# Editing an antibody Fv against NGG1p interacting factor NIF3

The surface of NGG1p interacting factor NIF3 covered by this antibody Fv consisted of two helical stretches, neighboring loops and a small patch of strand. The helices presented small alanine side chains among charged ones, while the loops and strands offered exposed backbone and nonpolar groups.

Target sequence: MLKLIYYVPDENLEDTKNAVFAAGAGGIGEYTNCAWQVLGTGQFKPQEGADPHIGEVGKLEQVEEWRVEILVPDEKAVEVAKALKESHPYEEPAFEFIQLLDIEV

Starting Fv: VH: EVQLVQSGAEVKKPGESLKISCKGSGYDFTFSWSGWVRQMPGKGLEWMGIIFPISSIIRYSPSFQGQVTISADKSITTAYLQWSSLKASDTAMYYCARALGGSGGKLEYWGQGTLVTVSS VL: DIVMTQTPLSSPVTLGQPASISCRSSQSLVEFGGVNRLSWLQQRPGQPPRLLIYKASNRASGVPDRFSGSGAGTDFTLKISRVEAEDVGVYYCMQGLTFTYTFGGGTKVEIK

Modelled complex:
């Protein structure tokens, strides 16, 4: 079982969640569309040699965005990543998968 | 090879229904946005709306919300544009296009166009 | 909606001379990561639109190097360094920042 973590502007939050759910994310037992999200501030500072279409070199950029966390079956990871990349407003969206331990109690 | 092949030209009367199609091939249709563009005779391009087939997300331009229906059939990799009741002002060329890489991805692939003529 | 304003509406040019087309957006087209989401399309007479430039300055595959795009934020320019007979047509800028795309009004390039 994996956890998908990705970052998205407010106006694209619902569309990207629906895309990854349709690709097989967000199932927990008999529940579907399971997700967690938090509003935050992302930041970066472009450096010399950055793509000429990236912000202003040397200036700290800040954006309001949601961090979204959704469980993903291992076998669905590629399809979920594809759905996220295609539905996301950014050409290079920030996202990662984290492997979860199965703890038997 | 990526291709978008649209249905043939249509001659209709006001009040008739119409559904035109755009078949995509050579790419993953299910995970790609399909969009529709209107061009009235002698006029510029107007964005009508888009669909994301995997999730059935549909976004209409405000000018076209409630005026047309956009849909897709993933099993035959085909997007549709539909009117319930045509008006003479619907006379135009209609293009489909593939959007890739988010909302502002490259619009590198376009259909050949479908001419719709609505006249008494 | 983001409004895209093109000038001029018509650009008659002498064969072999440069042409310059301006596009202004009602708000910045810069996305997270600094990418300008502005495209230029060419529509030759009787043909569907063709992508020329994306990300403000990147030429699409098969586009001759006489076409160049520049600008950032709200102000963008398409230049044709030496207009050829095959360049006759209408040119559109398009914003790709939102899922609701908008086009400029178009600029007709013709040989005088």
């Amino acid at each position: 079982m994996l956890k998908l973590i990705y970052y998205v502007p407010d106006e694209n939050l619902e569309d990207t969640k629906n895309a990854v759910f349709a690709a097989g994310a967000g199932g927990i037992g008999e529940y579907t569309n399971c997700a967690w999200q938090v509003l935050g501030t992302g930041q970066f500072k472009p450096q010399e040699g950055a793509d000429p279409h990236i912000g202003e070199v040397g200036k700290l950029e800040q954006v309001e965005e949601w961090r979204v966390e959704i469980l993903v079956p291992d076998e669905k990871a590629v399809e979920v990543a594809k759905a996220l990349k295609e539905s996301h407003p950014y050409e290079e969206p920030a996202f990662e998968f984290i492997q979860l331990l199965d703890i038997e109690v | 090879e990526v291709q978008l092949v649209q249905s043939g030209a249509e001659v209709k009367k006001p009040g008739e229904s119409l559904k035109i199609s755009c078949k995509g091939s050579g790419y993953d249709f299910t995970f790609s946005w399909s969009g529709w563009v209107r061009q009235m005779p002698g006029k510029g391009l107007e964005w009508m709306g888009i669909i994301f087939p995997i999730s059935s997300i549909i976004r209409y331009s405000p000018s076209f919300q409630g005026q047309v229906t956009i849909s897709a059939d993933k099993s035959i990799t085909t997007a549709y544009l539909q009117w319930s009741s045509l008006k003479a002002s619907d006379t135009a060329m209609y293009y489909c296009a593939r959007a890739l890489g988010g909302s502002g991805g490259k619009l590198e692939y376009w259909g050949q166009g479908t001419l719709v003529t609505v006249s008494s | 909606d983001i409004v895209m304003t093109q000038t001029p509406l018509s650009s008659p040019v002498t064969l072999g001379q440069p042409a310059s087309i301006s596009c202004r957006s009602s708000q910045s087209l810069v996305e997270f990561g600094g990418v300008n989401r502005l495209s230029w399309l060419q529509q030759r007479p009787g043909q569907p639109p063709r992508l020329l430039i994306y990300k403000a300055s990147n030429r699409a595959s098969g586009v001759p190097d006489r076409f160049s795009g520049s600008g950032a934020g709200t102000d963008f320019t398409l230049k044709i360094s030496r207009v050829e007979a095959e360049d006759v047509g209408v040119y559109y800028c398009m914003q790709g920042l939102t899922f609701t795309y908008t086009f400029g009004g178009g600029t007709k390039v013709e040989i005088k």

All structures and effects came from a computed assessment of the predicted interface, not from measurement. Binder residues are marked VH or VL, and unmarked residues belong to the target. Numbering is sequential along each chain, with no antibody numbering scheme.

In the starting design, CDR-H1 and CDR-H2 lay against the helices around Ala19, Lys82 and Glu86, and CDR-H3 hydrogen-bonded to Glu86 through its backbone. CDR-L1 and CDR-L2 met the target loop from Pro89 to Glu91, with CDR-L1 also reaching strand residues Phe44 and Val63.

## Round 1: VH Ser103Gly + VL Thr98Asn

Together, VH Ser103Gly + VL Thr98Asn were predicted to stabilize the complex greatly. In CDR-H3, serine had only grazed His88 and Pro89, whereas glycine formed a backbone-to-backbone hydrogen bond with His88. In CDR-L3, threonine had lacked a lasting partner, but the longer asparagine hydrogen-bonded to Glu11 and Asn12. VL Phe99 also gained packing against Ser87. This round could not apportion the benefit, and both edits were carried forward.

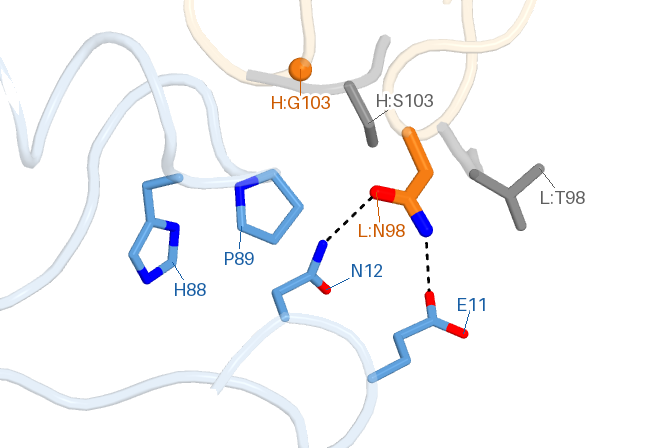
VH Ser103Gly + VL Thr98Asn, with old side chains in gray, new ones in orange and target Glu11, Asn12, His88 and Pro89 in blue. The close-ups each come from a single predicted structure, whose polar contacts are dashed; the text follows the consensus of the predictions, so the two can differ.

## Round 2: VL Phe32Arg

VL Phe32Arg was predicted to be harmless, though no improvement on the best design so far. The CDR-L1 phenylalanine had rested against target Phe44, Ile54 and Tyr90. Arginine kept the latter two, exchanged Phe44 for Val63 and formed a salt bridge with Glu65. Its long aliphatic stem probably stood in for part of the ring. Phenylalanine was retained.

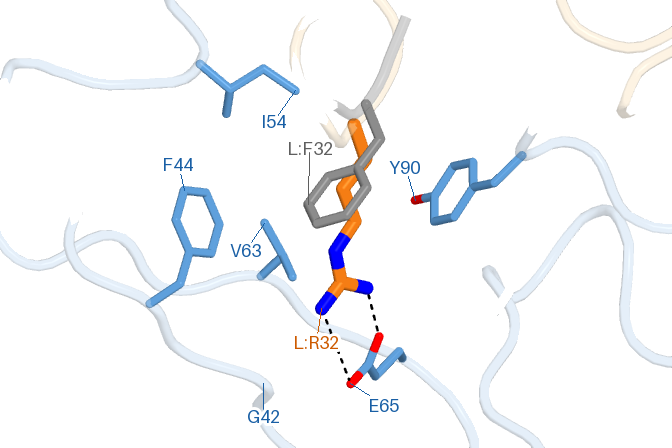
VL Phe32Arg among target Phe44, Ile54, Val63, Glu65 and Tyr90.

## Round 3: VH Gly102Tyr + VL Phe32Ile

The pair VH Gly102Tyr + VL Phe32Ile was expected to hurt. The CDR-H3 glycine had skimmed Lys85 and the loop from His88 to Glu91. Tyrosine packed against Lys85 and Glu91, while VL Lys55 lost its own packing on Glu91. In CDR-L1, isoleucine kept Tyr90 and reached Val63 but gave up target Phe44 and Ile54. Either edit could have been responsible, and neither was kept.

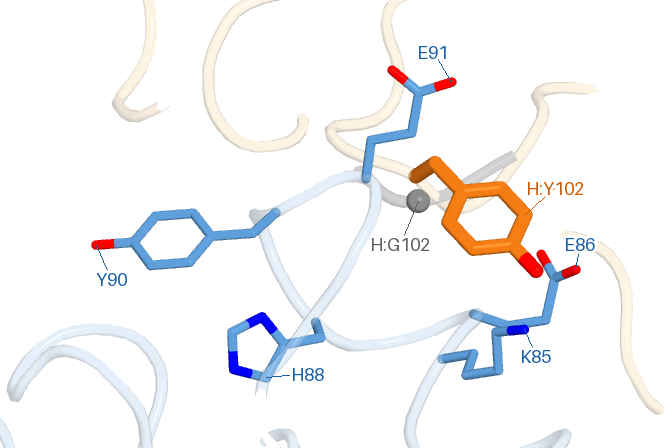
VH Gly102Tyr beside target Lys85, Glu86, His88, Tyr90 and Glu91.

## Round 4: VH Phe31Pro

VH Phe31Pro was predicted to destabilize the complex severely. This CDR-H1 ring had spanned both helical stretches, touching Ala23, Glu79, Lys82 and Ala83. Proline made only a glancing contact with Glu86. Losing that broad cover was the likely cause, although proline's constrained backbone may have added to the cost. The edit was discarded.

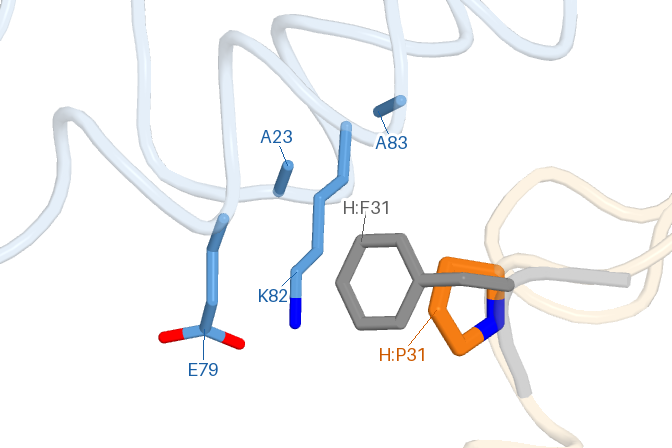
VH Phe31Pro with target Ala23, Glu79, Lys82 and Ala83.

## Round 5: VL Phe99Ala

Shortening a CDR-L3 side chain with VL Phe99Ala was predicted to be very harmful. Phenylalanine had packed against Ser87 and His88, whereas alanine scarcely reached Pro89. The neighboring VL Asn98 lost its hydrogen bonds to Glu11 and Asn12, and VL Lys55 lost its salt bridge with Glu91. The ring therefore seemed to position other residues as well as provide packing. New VH contacts with Ala19, Glu86 and Ser87 did not compensate, and phenylalanine stayed.

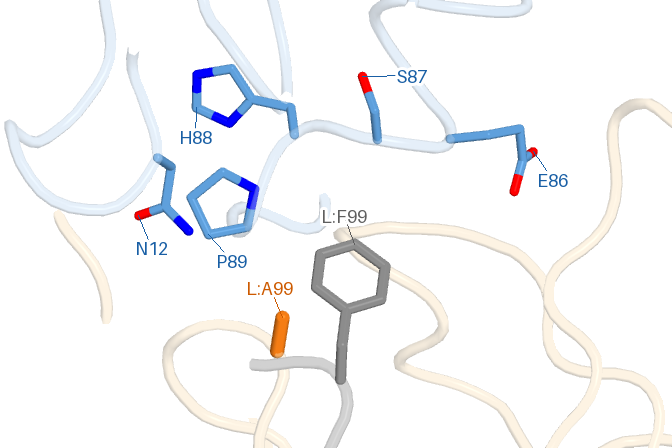
VL Phe99Ala near target Asn12, Ser87, His88 and Pro89.

## Round 6: VH Gly102Tyr

On its own, VH Gly102Tyr was predicted to destabilize the complex. Tyrosine replaced glycine's light contacts with packing against Tyr90 and Glu91, and VL Lys55 again lost its packing on Glu91. A bulky ring may have crowded this loop or restricted the CDR-H3 backbone. The edit was rejected, and it could by itself account for the direction of round 3.

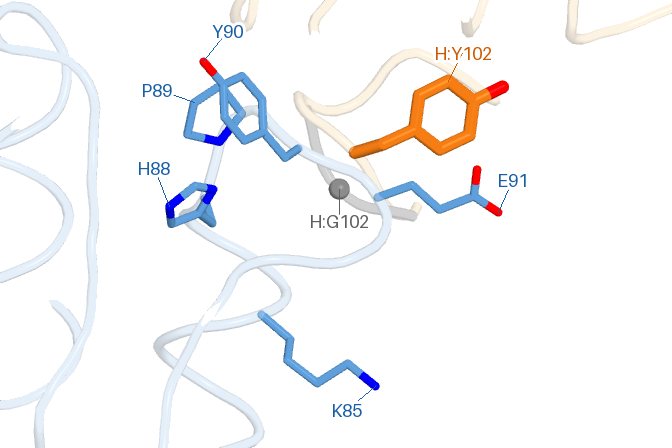
VH Gly102Tyr alongside target Lys85 and the loop from His88 to Glu91.

## Round 7: VH Trp33Lys + VL Arg37Ala

VH Trp33Lys + VL Arg37Ala was predicted to be harmful. In CDR-H1, lysine preserved tryptophan's hydrogen bond to the Glu86 backbone and added a salt bridge with that residue. In CDR-L1, alanine replaced neither arginine's hydrogen bond to the Pro89 backbone nor its salt bridge with Glu91. Among other shifts, VH Phe52 left Ala19 and VL Lys55 paired with Glu92. The losses apparently outweighed the gains, but the edits were not separated. Both were dropped.

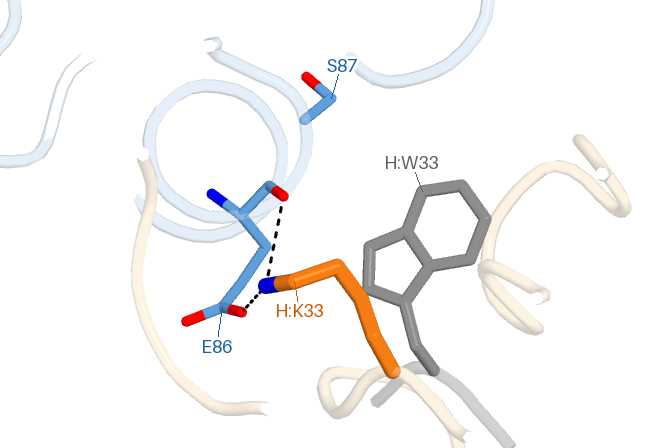
VH Trp33Lys next to target Glu86 and Ser87.

## Round 8: VH Ser55Ala

The CDR-H2 edit VH Ser55Ala was expected to help. Serine and alanine both just brushed helix residues Asn18, Ala19 and Ala22, so the direct contacts did not explain the gain. Elsewhere, the VH Gly102 backbone gained a hydrogen bond to Glu91, and VH Phe52 lost its packing on Ser87. A methyl group may have suited this alanine-rich surface better than a hydroxyl. The variant became the best design so far.

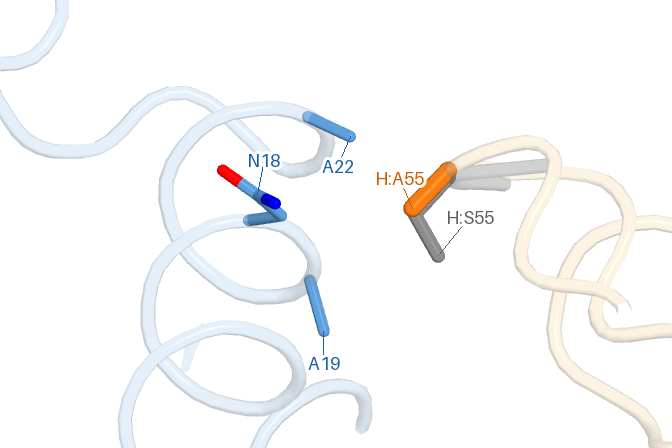
VH Ser55Ala facing target Asn18, Ala19 and Ala22.

## Round 9: VH Ala55Arg + VL Phe32Tyr

Combining VH Ala55Arg + VL Phe32Tyr was predicted to destabilize the complex greatly. Alanine had sat lightly against the helix, and phenylalanine had covered target Phe44, Ile54 and Tyr90. The edited Fv could not be placed reliably, leaving its new contacts unknown. Arginine may have been too large for its site, but the added tyrosine hydroxyl could also have mattered. Neither edit was adopted.

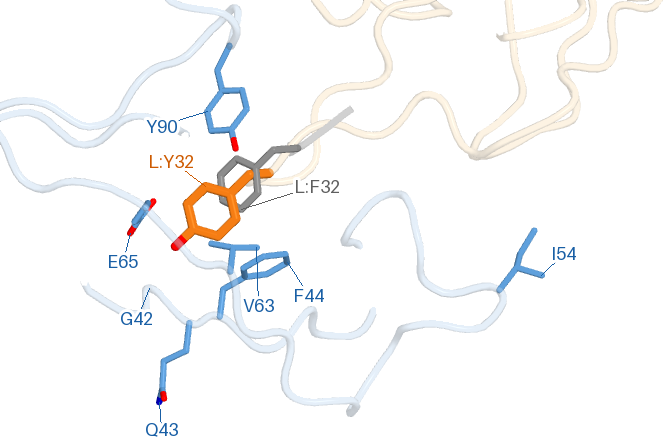
VL Phe32Tyr with target Phe44, Ile54, Val63, Glu65 and Tyr90.

## Round 10: VH Gly103Leu

VH Gly103Leu was expected to hurt. In the best design so far, this glycine made backbone-to-backbone hydrogen bonds with His88 and Pro89. Leucine lost them and only grazed Glu91, while VH Gly102 lost its bond to Glu91. Contacts gained elsewhere, including VL Val35 against Glu91, did not make up the difference. A side chain here probably hindered the close approach of the two backbones, and glycine remained.

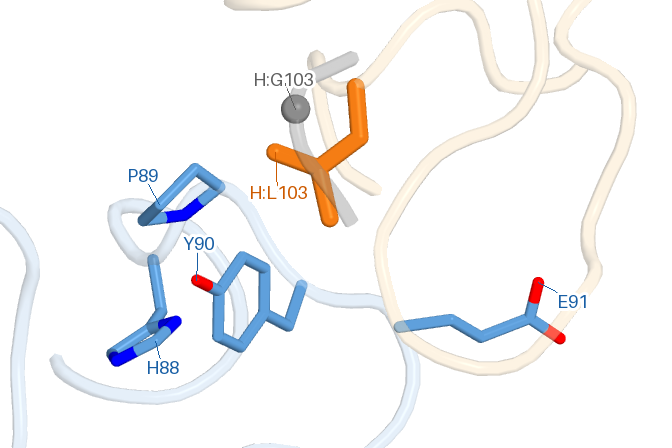
VH Gly103Leu beside target His88, Pro89, Tyr90 and Glu91.

## Round 11: VL Phe32Arg

Repeated with VH Ala55 present, VL Phe32Arg was again predicted to be neutral. Of the ring's partners, arginine kept only Tyr90, and this time it made no salt bridge. The similar outcome suggested that neither the Glu65 pairing of round 2 nor packing against target Phe44 and Ile54 was decisive. The best design so far was unchanged.

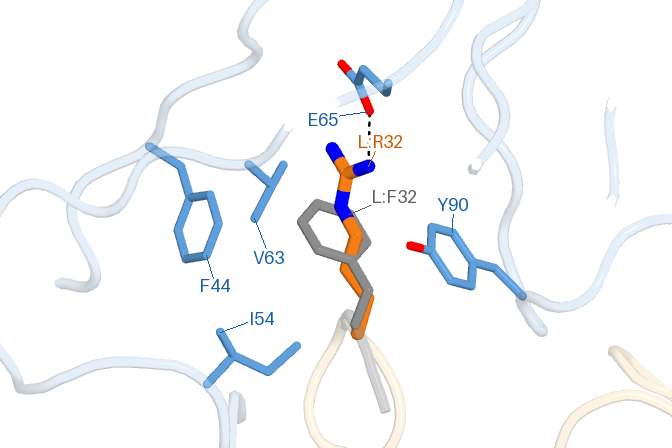
VL Phe32Arg near target Phe44, Ile54, Val63, Glu65 and Tyr90.

## Round 12: VH Ala55Val

VH Ala55Val was predicted to be harmful. Valine packed against Asn18, which alanine had only brushed, but contacts shifted in other loops. VH Asp28 and VH Phe31 lost their packing on Lys82, the latter gaining Ala22, and VH Gly102 exchanged its hydrogen bond to Glu91 for one to Lys85. The branched side chain may have nudged VH out of its favored position on the helices. Alanine was kept.

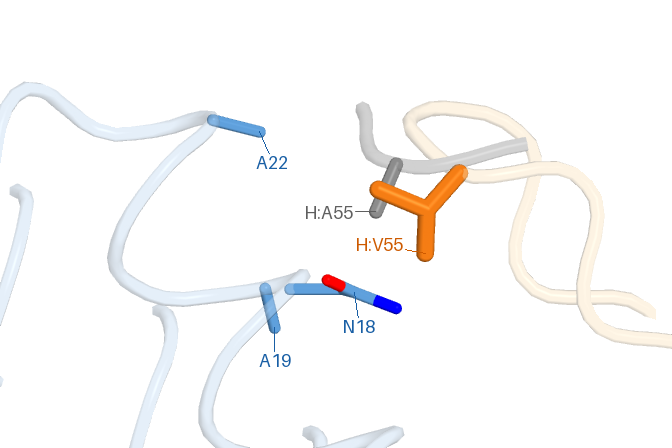
VH Ala55Val opposite target Asn18, Ala19 and Ala22.

## Round 13: VL Gly33Met

The CDR-L1 edit VL Gly33Met was expected neither to help nor to hurt. Glycine had made marginal contact with target Pro52 and Ile54, and methionine merely grazed the latter. The position seemed to offer room for a side chain but little to pack against. The edit was not carried forward.

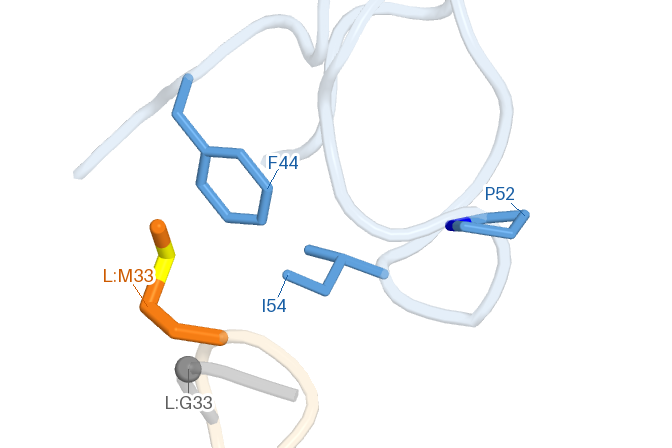
VL Gly33Met with target Phe44, Pro52 and Ile54.

## Round 14: VL Asn98Thr

The reversion VL Asn98Thr was predicted to destabilize the complex strongly. The hydrogen bonds to Glu11 and Asn12 disappeared, and threonine found no consistent partner. VH Gly102 and VL Arg37 also lost their polar contacts with Glu91, as did VH Gly103 with Pro89. By isolating one edit of round 1, this variant showed that asparagine mattered in its own right, probably because its amide reached a loop that threonine could not. Asparagine stayed.

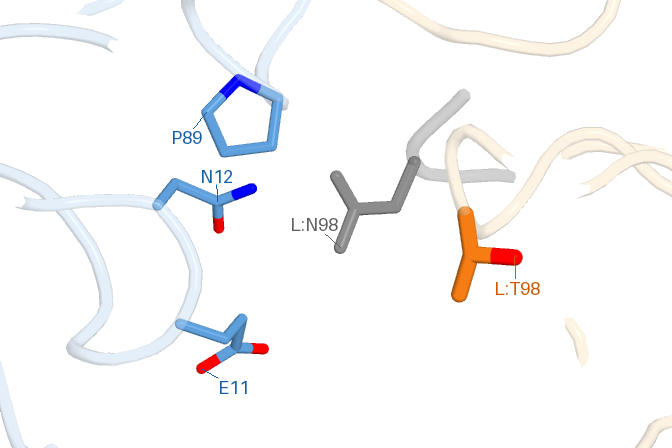
VL Asn98Thr near target Glu11, Asn12 and Pro89.

## Round 15: VH Trp33Leu

VH Trp33Leu was expected to hurt. Tryptophan had hydrogen-bonded to the Glu86 backbone, whereas leucine, with no side-chain donor, hardly touched that residue. VH Asp28 also lost packing on Lys82, though VH Phe52 regained Ser87. The missing hydrogen bond was a plausible cause, perhaps together with the smaller side chain. Tryptophan was retained.

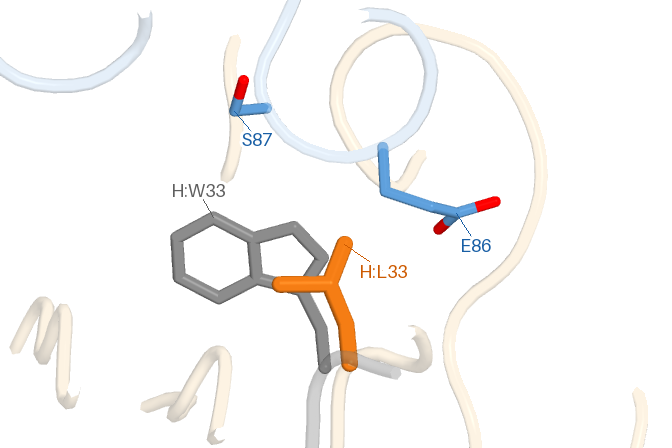
VH Trp33Leu beside target Glu86 and Ser87.

## Round 16: VH Phe52His + VL Phe32Ile

The combination VH Phe52His + VL Phe32Ile was predicted to be very harmful. The CDR-H2 phenylalanine had lain against Ala19 and Glu86, and the CDR-L1 phenylalanine against target Phe44, Ile54 and Tyr90. No dependable arrangement of the edited complex emerged. The more polar histidine may have suited the helical surface poorly, but neither edit was tested alone. Both were set aside.

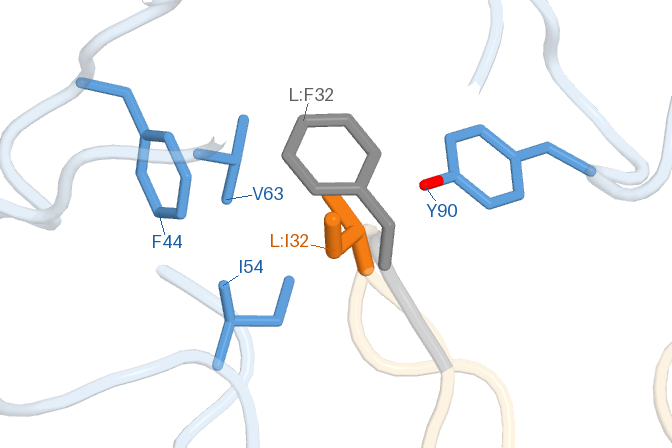
VL Phe32Ile among target Phe44, Ile54, Val63 and Tyr90.

## Round 17: VH Ile54Leu

VH Ile54Leu was predicted to be helpful. The CDR-H2 isoleucine had packed against Ala22, while leucine covered both Ala22 and Ala23, and VH Phe31 gave up its contact with Ala23. Because the two side chains are isomers, the gain probably came from shape, with leucine's more distant branch fitting the helix better. The edit was kept.

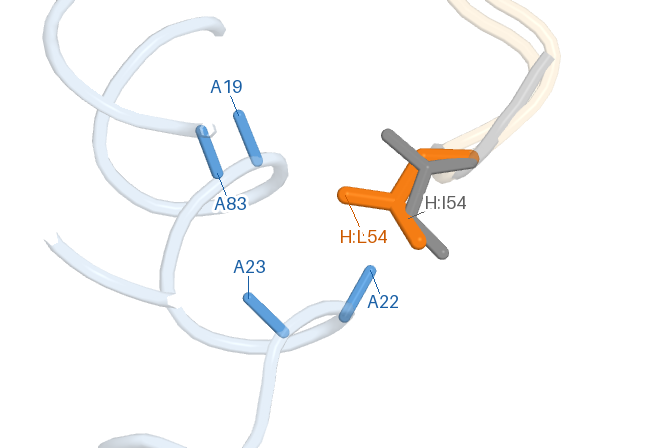
VH Ile54Leu facing target Ala19, Ala22, Ala23 and Ala83.

## The resulting design

The best design overall came from round 17 and carried VH Ile54Leu + VH Ser55Ala + VH Ser103Gly + VL Thr98Asn. Its interface was modelled with confidence, and its complex was predicted to be far more stable than the starting one.

Final Fv: VH: EVQLVQSGAEVKKPGESLKISCKGSGYDFTFSWSGWVRQMPGKGLEWMGIIFPLASIIRYSPSFQGQVTISADKSITTAYLQWSSLKASDTAMYYCARALGGGGGKLEYWGQGTLVTVSS VL: DIVMTQTPLSSPVTLGQPASISCRSSQSLVEFGGVNRLSWLQQRPGQPPRLLIYKASNRASGVPDRFSGSGAGTDFTLKISRVEAEDVGVYYCMQGLNFTYTFGGGTKVEIK

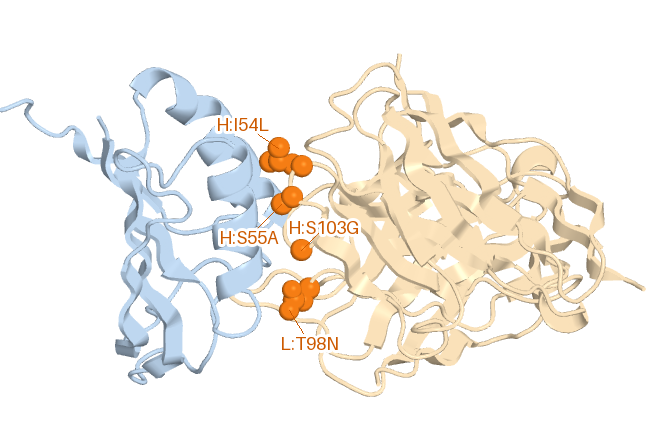
The whole final complex, with the target in pale blue, the binder in pale orange and side chains that differ from the start as orange spheres.

## What NIF3 wants from a binder

On the helices, the predictions favored nonpolar side chains of well-matched size: a broad ring at VH 31 over Glu79, Lys82 and Ala83, leucine at VH 54 over Ala22 and Ala23, and a small alanine at VH 55. Tryptophan at VH 33 supplied a hydrogen bond to the Glu86 backbone. VH Phe52 packed against the same residue, although its contribution was not isolated.

On the loops, the predictions favored asparagine at VL 98 to reach Glu11 and Asn12, phenylalanine at VL 99 against Ser87 and His88, and glycines at VH 102 and VH 103 for backbone hydrogen bonds. VL Arg37 and VL Lys55 placed positive charge beside Glu91. VL 32 tolerated arginine and VL 33 tolerated methionine, without benefit.

The changes to avoid, according to the predictions, were removing the rings at VH 31, VH 33 or VL 99, giving up the amide at VL 98, and adding bulk at VH 55, VH 102 or VH 103. At those three small positions, larger residues disturbed neighboring interactions even when they made contacts of their own.